# Editing a minibinder against an Actinomycetota glutaredoxin

The target was a glutaredoxin from Actinomycetota, or possibly one domain of it: MRDGSVMEIVLLSQDHCKWCDDAKAILERITPAYPASFVVVDLDSAAGRELAARGGVLFPPGLFIDGDLFSYGRLSQRKLARELDQQLSNRDQR

The starting design was a minibinder of 73 residues: RISRRERRRYRRAYYRVLREQGADPEDATILSATRSRRSGRVRLRVRLSNGSIYEIEIYRRRGRLRATARRLN

Modelled complex:
Amino acid sequence: MRDGSVMEIVLLSQDHCKWCDDAKAILERITPAYPASFVVVDLDSAAGRELAARGGVLFPPGLFIDGDLFSYGRLSQRKLARELDQQLSNRDQR
Amino acid sequence: RISRRERRRYRRAYYRVLREQGADPEDATILSATRSRRSGRVRLRVRLSNGSIYEIEIYRRRGRLRATARRLN
Repeated sequence: MRDGSVMEIVLLSQDHCKWCDDAKAILERITPAYPASFVVVDLDSAAGRELAARGGVLFPPGLFIDGDLFSYGRLSQRKLARELDQQLSNRDQR
Repeated sequence: RISRRERRRYRRAYYRVLREQGADPEDATILSATRSRRSGRVRLRVRLSNGSIYEIEIYRRRGRLRATARRLN
């Protein structure tokens, strides 16, 4: 993608967090089908705490798409896929 | 800063108040979230797949974390 249309996903995650592990698996499974990349940020790091405060994340996991909070808590693969499909459709419109 | 224990308490309150409304918390999409720096009161707006929008408030009263929800539409 030369035009910078890659969706950037950030996952705020903690150790000993079942829902965080599940979210990582979902992201690994479905992002290859999209022009998307994701990174995992430790919620207990300074950067993670700042992102959680700015984004209003009360409990992990927190998921951001292009800087906007999408969800926190248990991640739904269905809702994420629908959102990514919708964002692709929007980008295809002139 | 919110401790790990307090984050679990917020999670429980959030899930409980939505379930009390007959909603599946995993169906909710966050529209906005704010936390008061002074009081720690949290206000969320969430949308469900059926189009319902709820305002959720989470706050402390008498040492206990309380949550309320009201439908906006």

Let's begin with the site. The target offered a hydrophobic patch of W19, L58, F59 and Y72, with acidic D15 and D44 and basic R74 and K79 around it. The binder met this surface mainly with its first helix, the following loop and its first two strands.

Every structure and outcome here was computed, and none was measured in an assay. Each trial edited the best design so far, which we'll call the template, and was compared with it.

## The helix and loop, from target W19 to K79

Trial 1 made the edit R11H in the binder's helix, where the arginine lay against target W19 and F59. The variant was predicted to bind worse. It could not be placed on the target with confidence, perhaps because a short, rigid histidine could not follow those rings as a flexible chain did.

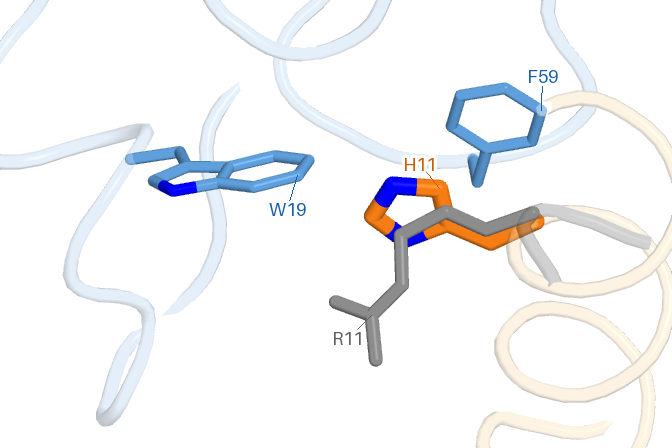
Binder edit R11H beside target W19 and F59, with the old side chain in gray, the new one in orange and target residues in blue. The close-ups each come from a single predicted structure, whose polar contacts are dashed; some don't hold up in repeat predictions, and the text doesn't count them.

Trial 2, A28F, changed a loop alanine whose backbone hydrogen-bonded to target K79. This design ranked lower. No reliable arrangement of the complex emerged, and one possibility is that the loop lacked room for a ring.

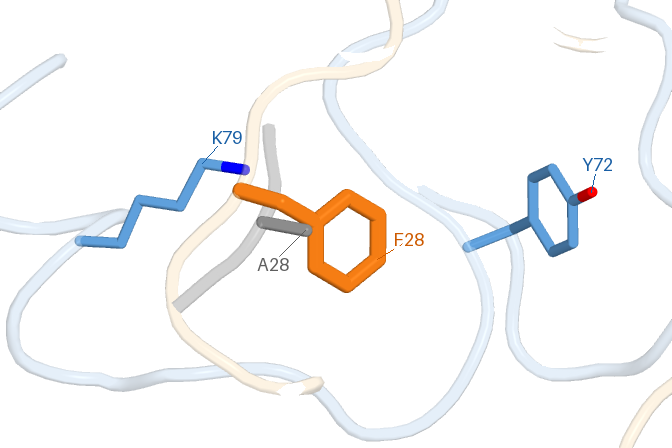
Binder edit A28F with target Y72 and K79.

Trial 3 combined R11Q, Y15I and T34V. Binder R11 and Y15 both rested on target W19 and F59, and Y15 also hydrogen-bonded to the backbone of target R74. T34, in the binder's first strand, had no lasting contact. Together the edits were predicted to strengthen binding, and this design became the template.

Q11 kept both aromatic partners, I15 kept only W19, and V34 still had no steady partner. Elsewhere, binder I30 gained contact with target F59 while binder R7 lost it, and binder A28 and T29 lost their hydrogen bonds to target K79. Smaller helix side chains may have let the binder settle differently, but we can't credit any single edit.

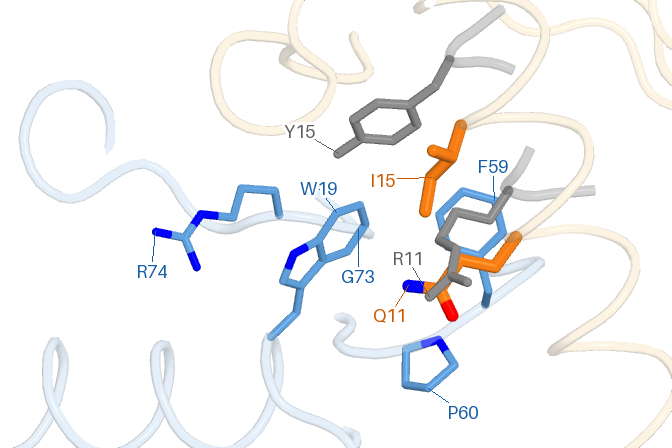
Binder edits R11Q and Y15I among target W19, F59, P60, G73 and R74.

## The helix along target V57, L58 and F59

Trial 4 brought in R7H. This helix arginine touched target L43 and hydrogen-bonded to the backbone of target V57 and L58. The modelled interaction got much weaker, with no dependable binding geometry. Arginine carries several hydrogen-bond donors on a long chain, and histidine probably could not reach the same backbone carbonyls.

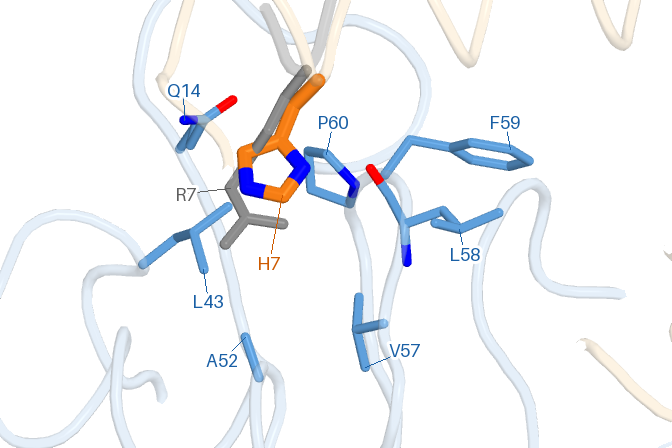
Binder edit R7H near target L43, V57, L58 and F59.

Trial 5, Y14I, replaced a helix tyrosine that leaned on target F59. The variant ranked far lower, and its position on the target was uncertain. A broad aromatic ring likely covered the phenylalanine in a way that a short, branched side chain could not.

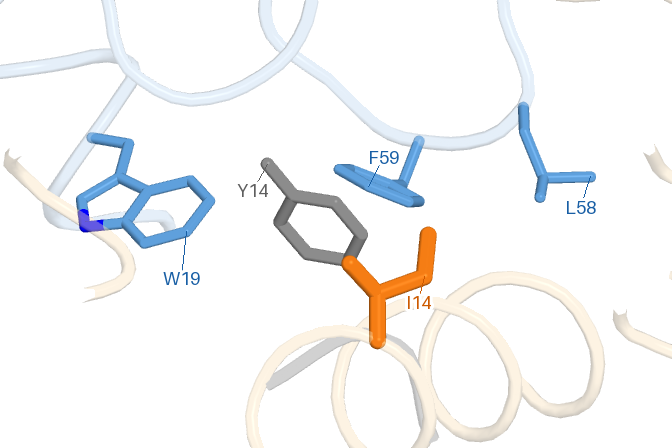
Binder edit Y14I, laid onto the earlier design's pose, with target W19, L58 and F59.

Trial 6 returned to the arginine that held the backbone of target V57 and L58, this time with R7L. It was predicted to bind much worse, and no new contacts could be trusted. Leucine might suit the neighbouring target L43, but its side chain donates no hydrogen bonds, which suggests that hydrophobic contact alone was insufficient.

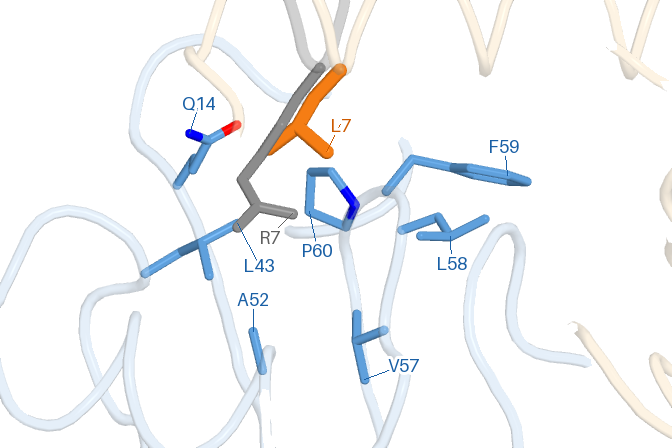
Binder edit R7L near target L43, V57, L58 and F59.

Trial 7 joined R7D, Q11F and L44V. Binder R7 had those same backbone bonds, Q11 lay on target W19 and F59, and L44, in the second strand, only grazed target Y72. The set was predicted to weaken binding greatly and gave no well-defined complex. A short, negative aspartate is a poor partner for carbonyl oxygens, although the other edits may have contributed too.

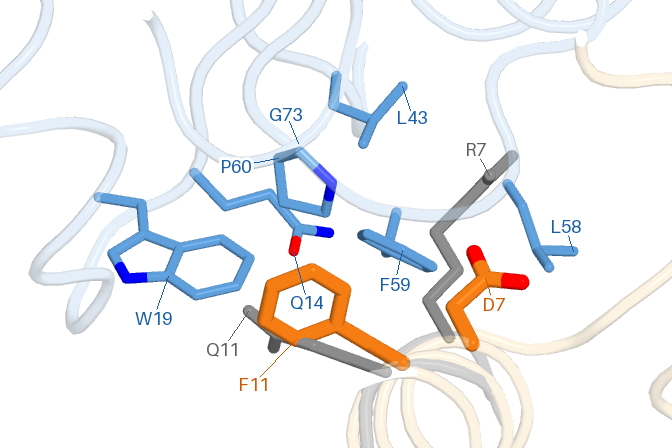
Binder edits R7D and Q11F, laid onto the earlier design's pose, with target W19, L43, L58 and F59.

## Around target Y72, R74 and R49

Trial 8 made A28L, at a loop alanine that by now just brushed target R74. The design ranked far below the template and could not be reliably positioned. Taken with the phenylalanine tried earlier, this suggests that the loop needed a small residue here, whether for clearance or for its own shape.

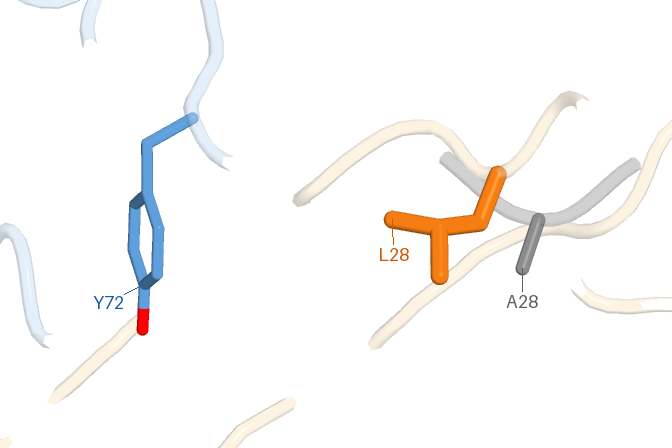
Binder edit A28L, laid onto the earlier design's pose, with target Y72.

Trial 9 grouped R1Q, Y10W and I30K. The binder's R1 had only glancing contact with target R49, its Y10 sat on target L58, and its I30 lay against target F59 and Y72. The modelled interaction became far weaker, leaving the interface unresolved. Pressing a charged lysine against aromatic rings in place of isoleucine was a plausible cost, but the trial did not isolate it.

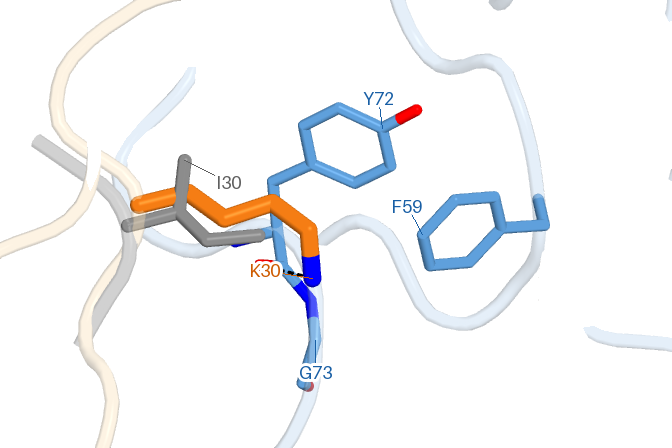
Binder edit I30K with target F59, Y72 and G73.

Trial 10, R1L, changed only the binder's first residue, whose positive charge lay near target R49. The variant was predicted to bind worse. The leucine settled against R49, and binder T29 regained its hydrogen bond to target K79. Both changes looked favorable, so the contacts did not explain the result.

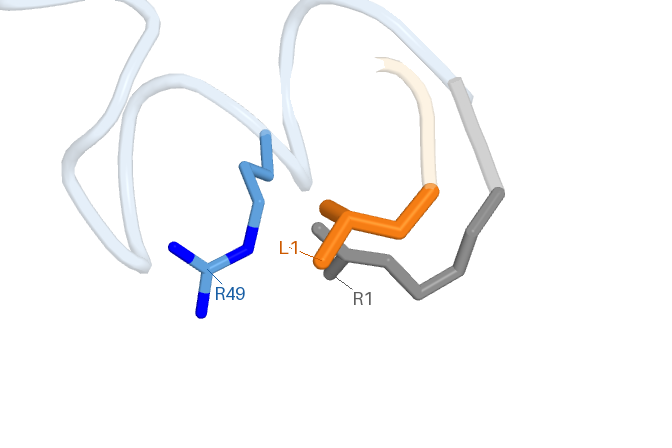
Binder edit R1L beside target R49.

Trial 11 made E26L in the loop. The glutamate lay against target W19 and R74, with a hydrogen bond to the first and a salt bridge to the second. This edit was predicted to weaken binding, and no trustworthy placement was found. The likely reason was the loss of the carboxylate, since a leucine side chain cannot accept a hydrogen bond from tryptophan.

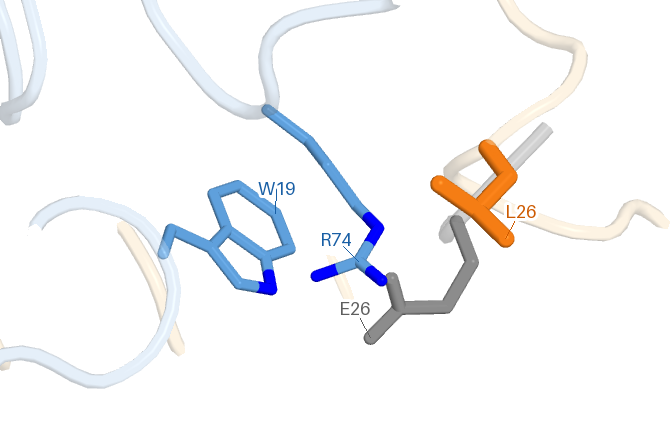
Binder edit E26L with target W19 and R74.

## The helix face, from target D44 to W19

Trial 12, R7Y, again replaced the arginine that reached target L43 and the backbone of V57 and L58. It ranked lower, and its contacts remained uncertain. Tyrosine has length and a hydroxyl donor, but its stiff ring probably could not reproduce the hydrogen-bonding geometry of arginine.

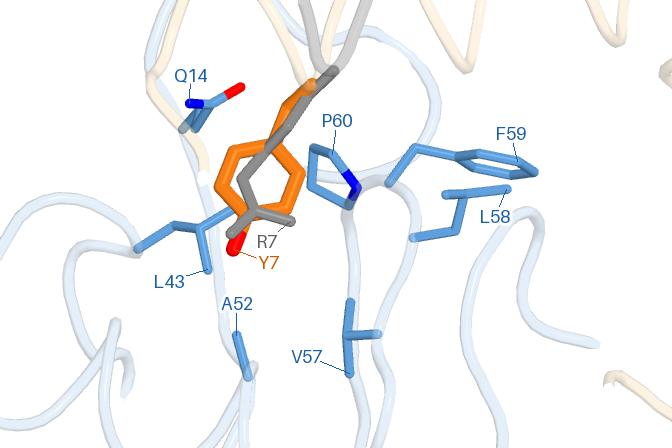
Binder edit R7Y near target L43, V57, L58 and F59.

Trial 13 put R4W near the start of the helix, where the arginine formed a salt bridge with target D44. The modelled interaction got weaker, without a clear bound arrangement. Tryptophan is bulky and neutral, and this acidic edge of the site presumably preferred a positive charge.

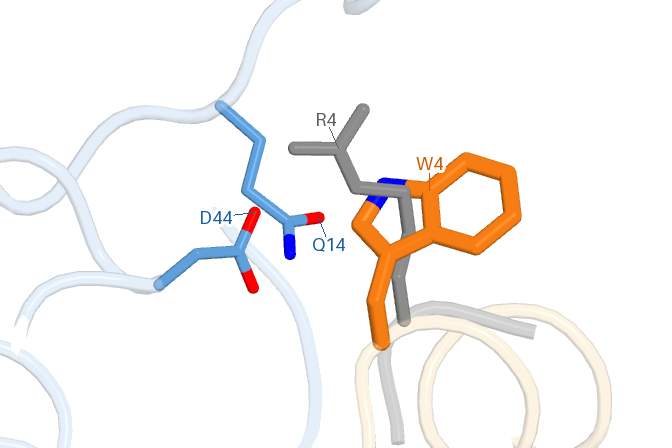
Binder edit R4W with target Q14 and D44.

Trial 14, Q11V, changed the glutamine lying across target W19 and F59. The design was predicted to bind far worse and had no convincing fit to the target. Valine is short and branches close to the backbone, which helices tend to disfavor. Alongside the histidine result, this pointed to a need for a longer, flexible side chain.

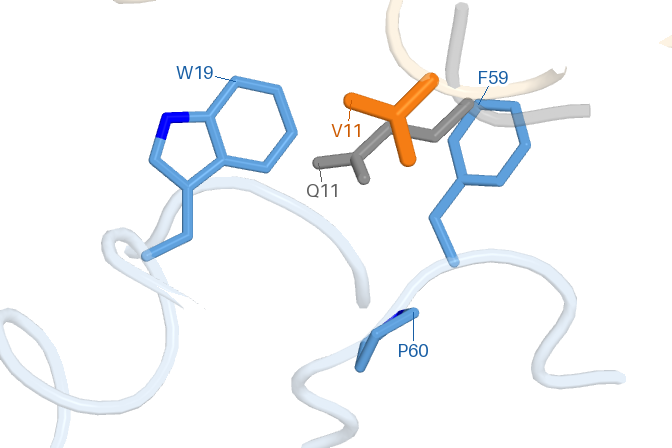
Binder edit Q11V with target W19, F59 and P60.

## The strand, loop and helix around the hydrophobic patch

Trial 15 made A33G in the binder's first strand, where the alanine touched target Y72. The variant ranked far higher and became the template. Glycine made no steady contact with the target, so the contacts alone did not account for the gain. Removing the methyl group may have eased crowding or let the strand adjust.

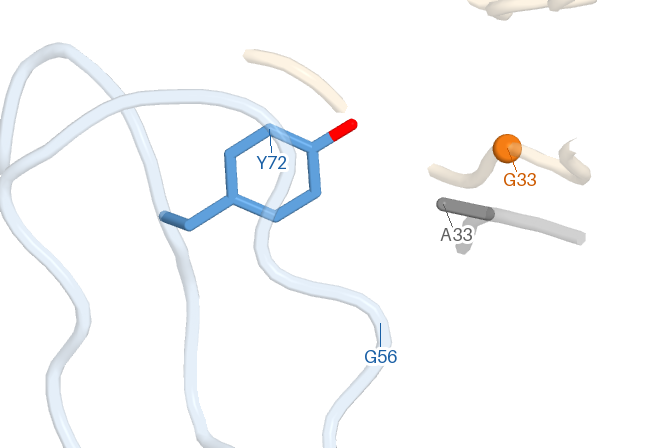
Binder edit A33G with target G56 and Y72.

Trial 16, D27K, reversed a charge in the loop. The aspartate had paired with target R78 in the starting design but had no stable partner in the template. The edit was predicted to strengthen binding and was carried forward. Lysine found no stable partner either, leaving the gain unexplained by contacts, though longer-range electrostatics or loop shape might have played a part.

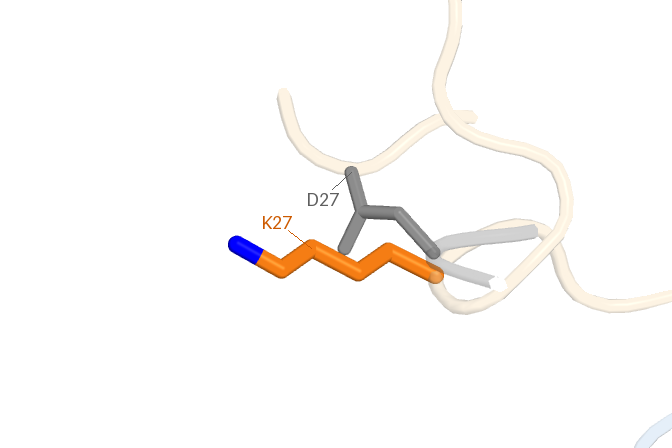
Binder edit D27K, with no target residue close enough to be drawn.

Trial 17 shortened the neighbouring side chain with E26D. The glutamate touched and hydrogen-bonded to target W19 and formed a salt bridge with target R74, but also sat near the negative charge of target D22. The modelled interaction got stronger, making this the new template.

The aspartate kept the hydrogen bond to W19 and, in place of the salt bridge, bonded to R74 through its own backbone. Binder T29 gained a hydrogen bond to R74 as well. The shorter chain may have escaped repulsion from D22 while keeping the acceptor that leucine had lacked.

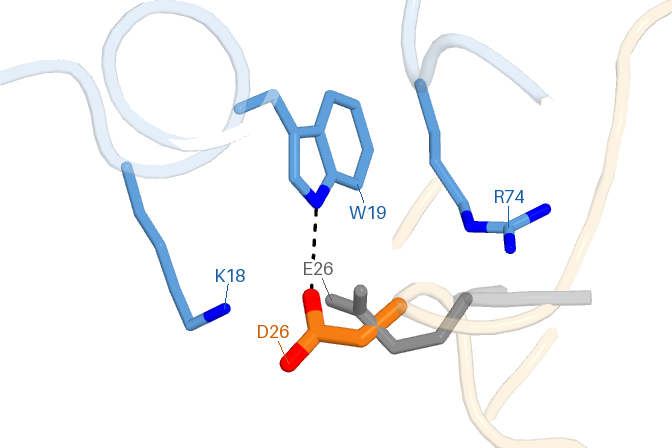
Binder edit E26D with target K18, W19 and R74.

Trial 18, Y10L, replaced the helix tyrosine resting on target L58. It ranked lower, so the template stayed. The leucine only skimmed target L58 and F59. Binder R8 gained hydrogen bonds to the backbone of target D15 and H16, while binder T29 lost its bond to target R74. The new bonds apparently did not make up for that loss and the thinner packing.

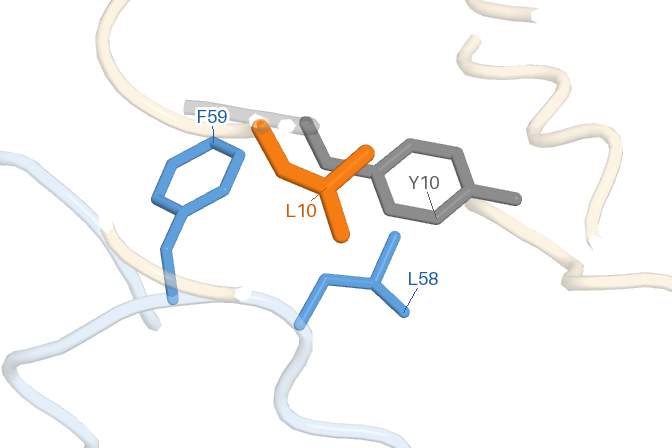
Binder edit Y10L with target L58 and F59.

## The whole interface

The best design came from trial 17. It carried R11Q, Y15I, E26D, D27K, A33G and T34V, and was predicted to bind far better than the start, with a confidently modelled interface.

Its sequence was: RISRRERRRYQRAYIRVLREQGADPDKATILSGVRSRRSGRVRLRVRLSNGSIYEIEIYRRRGRLRATARRLN

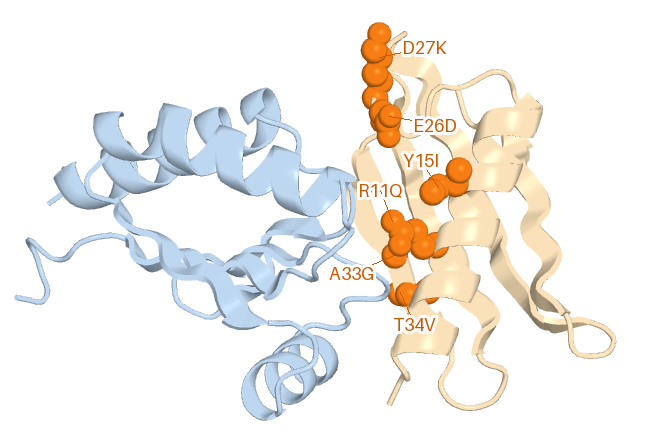
The whole final complex, with the target in pale blue, the binder in pale orange and side chains that differ from the start as orange spheres.

So what did this target want from a binder? Along the helix, the predictions favored a positive R4 facing target D15 and D44, and an arginine at position 7 to bond with the backbone of target V57 and L58. They favored aromatic rings at binder positions 10 and 14, the first on target L58 and the second on target W19 and F59, with a flexible chain such as glutamine at 11. The binder's I15, I30 and V42 completed the hydrophobic cover, though none was tested alone.

In the binder's loop and strand, the predictions favored a short acidic residue at 26 to bond with target W19, supported by T29 bonding to target R74. They also preferred a small residue at 28, lysine at 27 and glycine at 33, although these made no steady contact in the final complex. The changes to avoid, on this computed evidence, were replacing R7, putting bulk at 28, putting histidine or valine at 11, trading the rings at 10 and 14 for aliphatic chains, and making positions 1, 4 or 26 hydrophobic.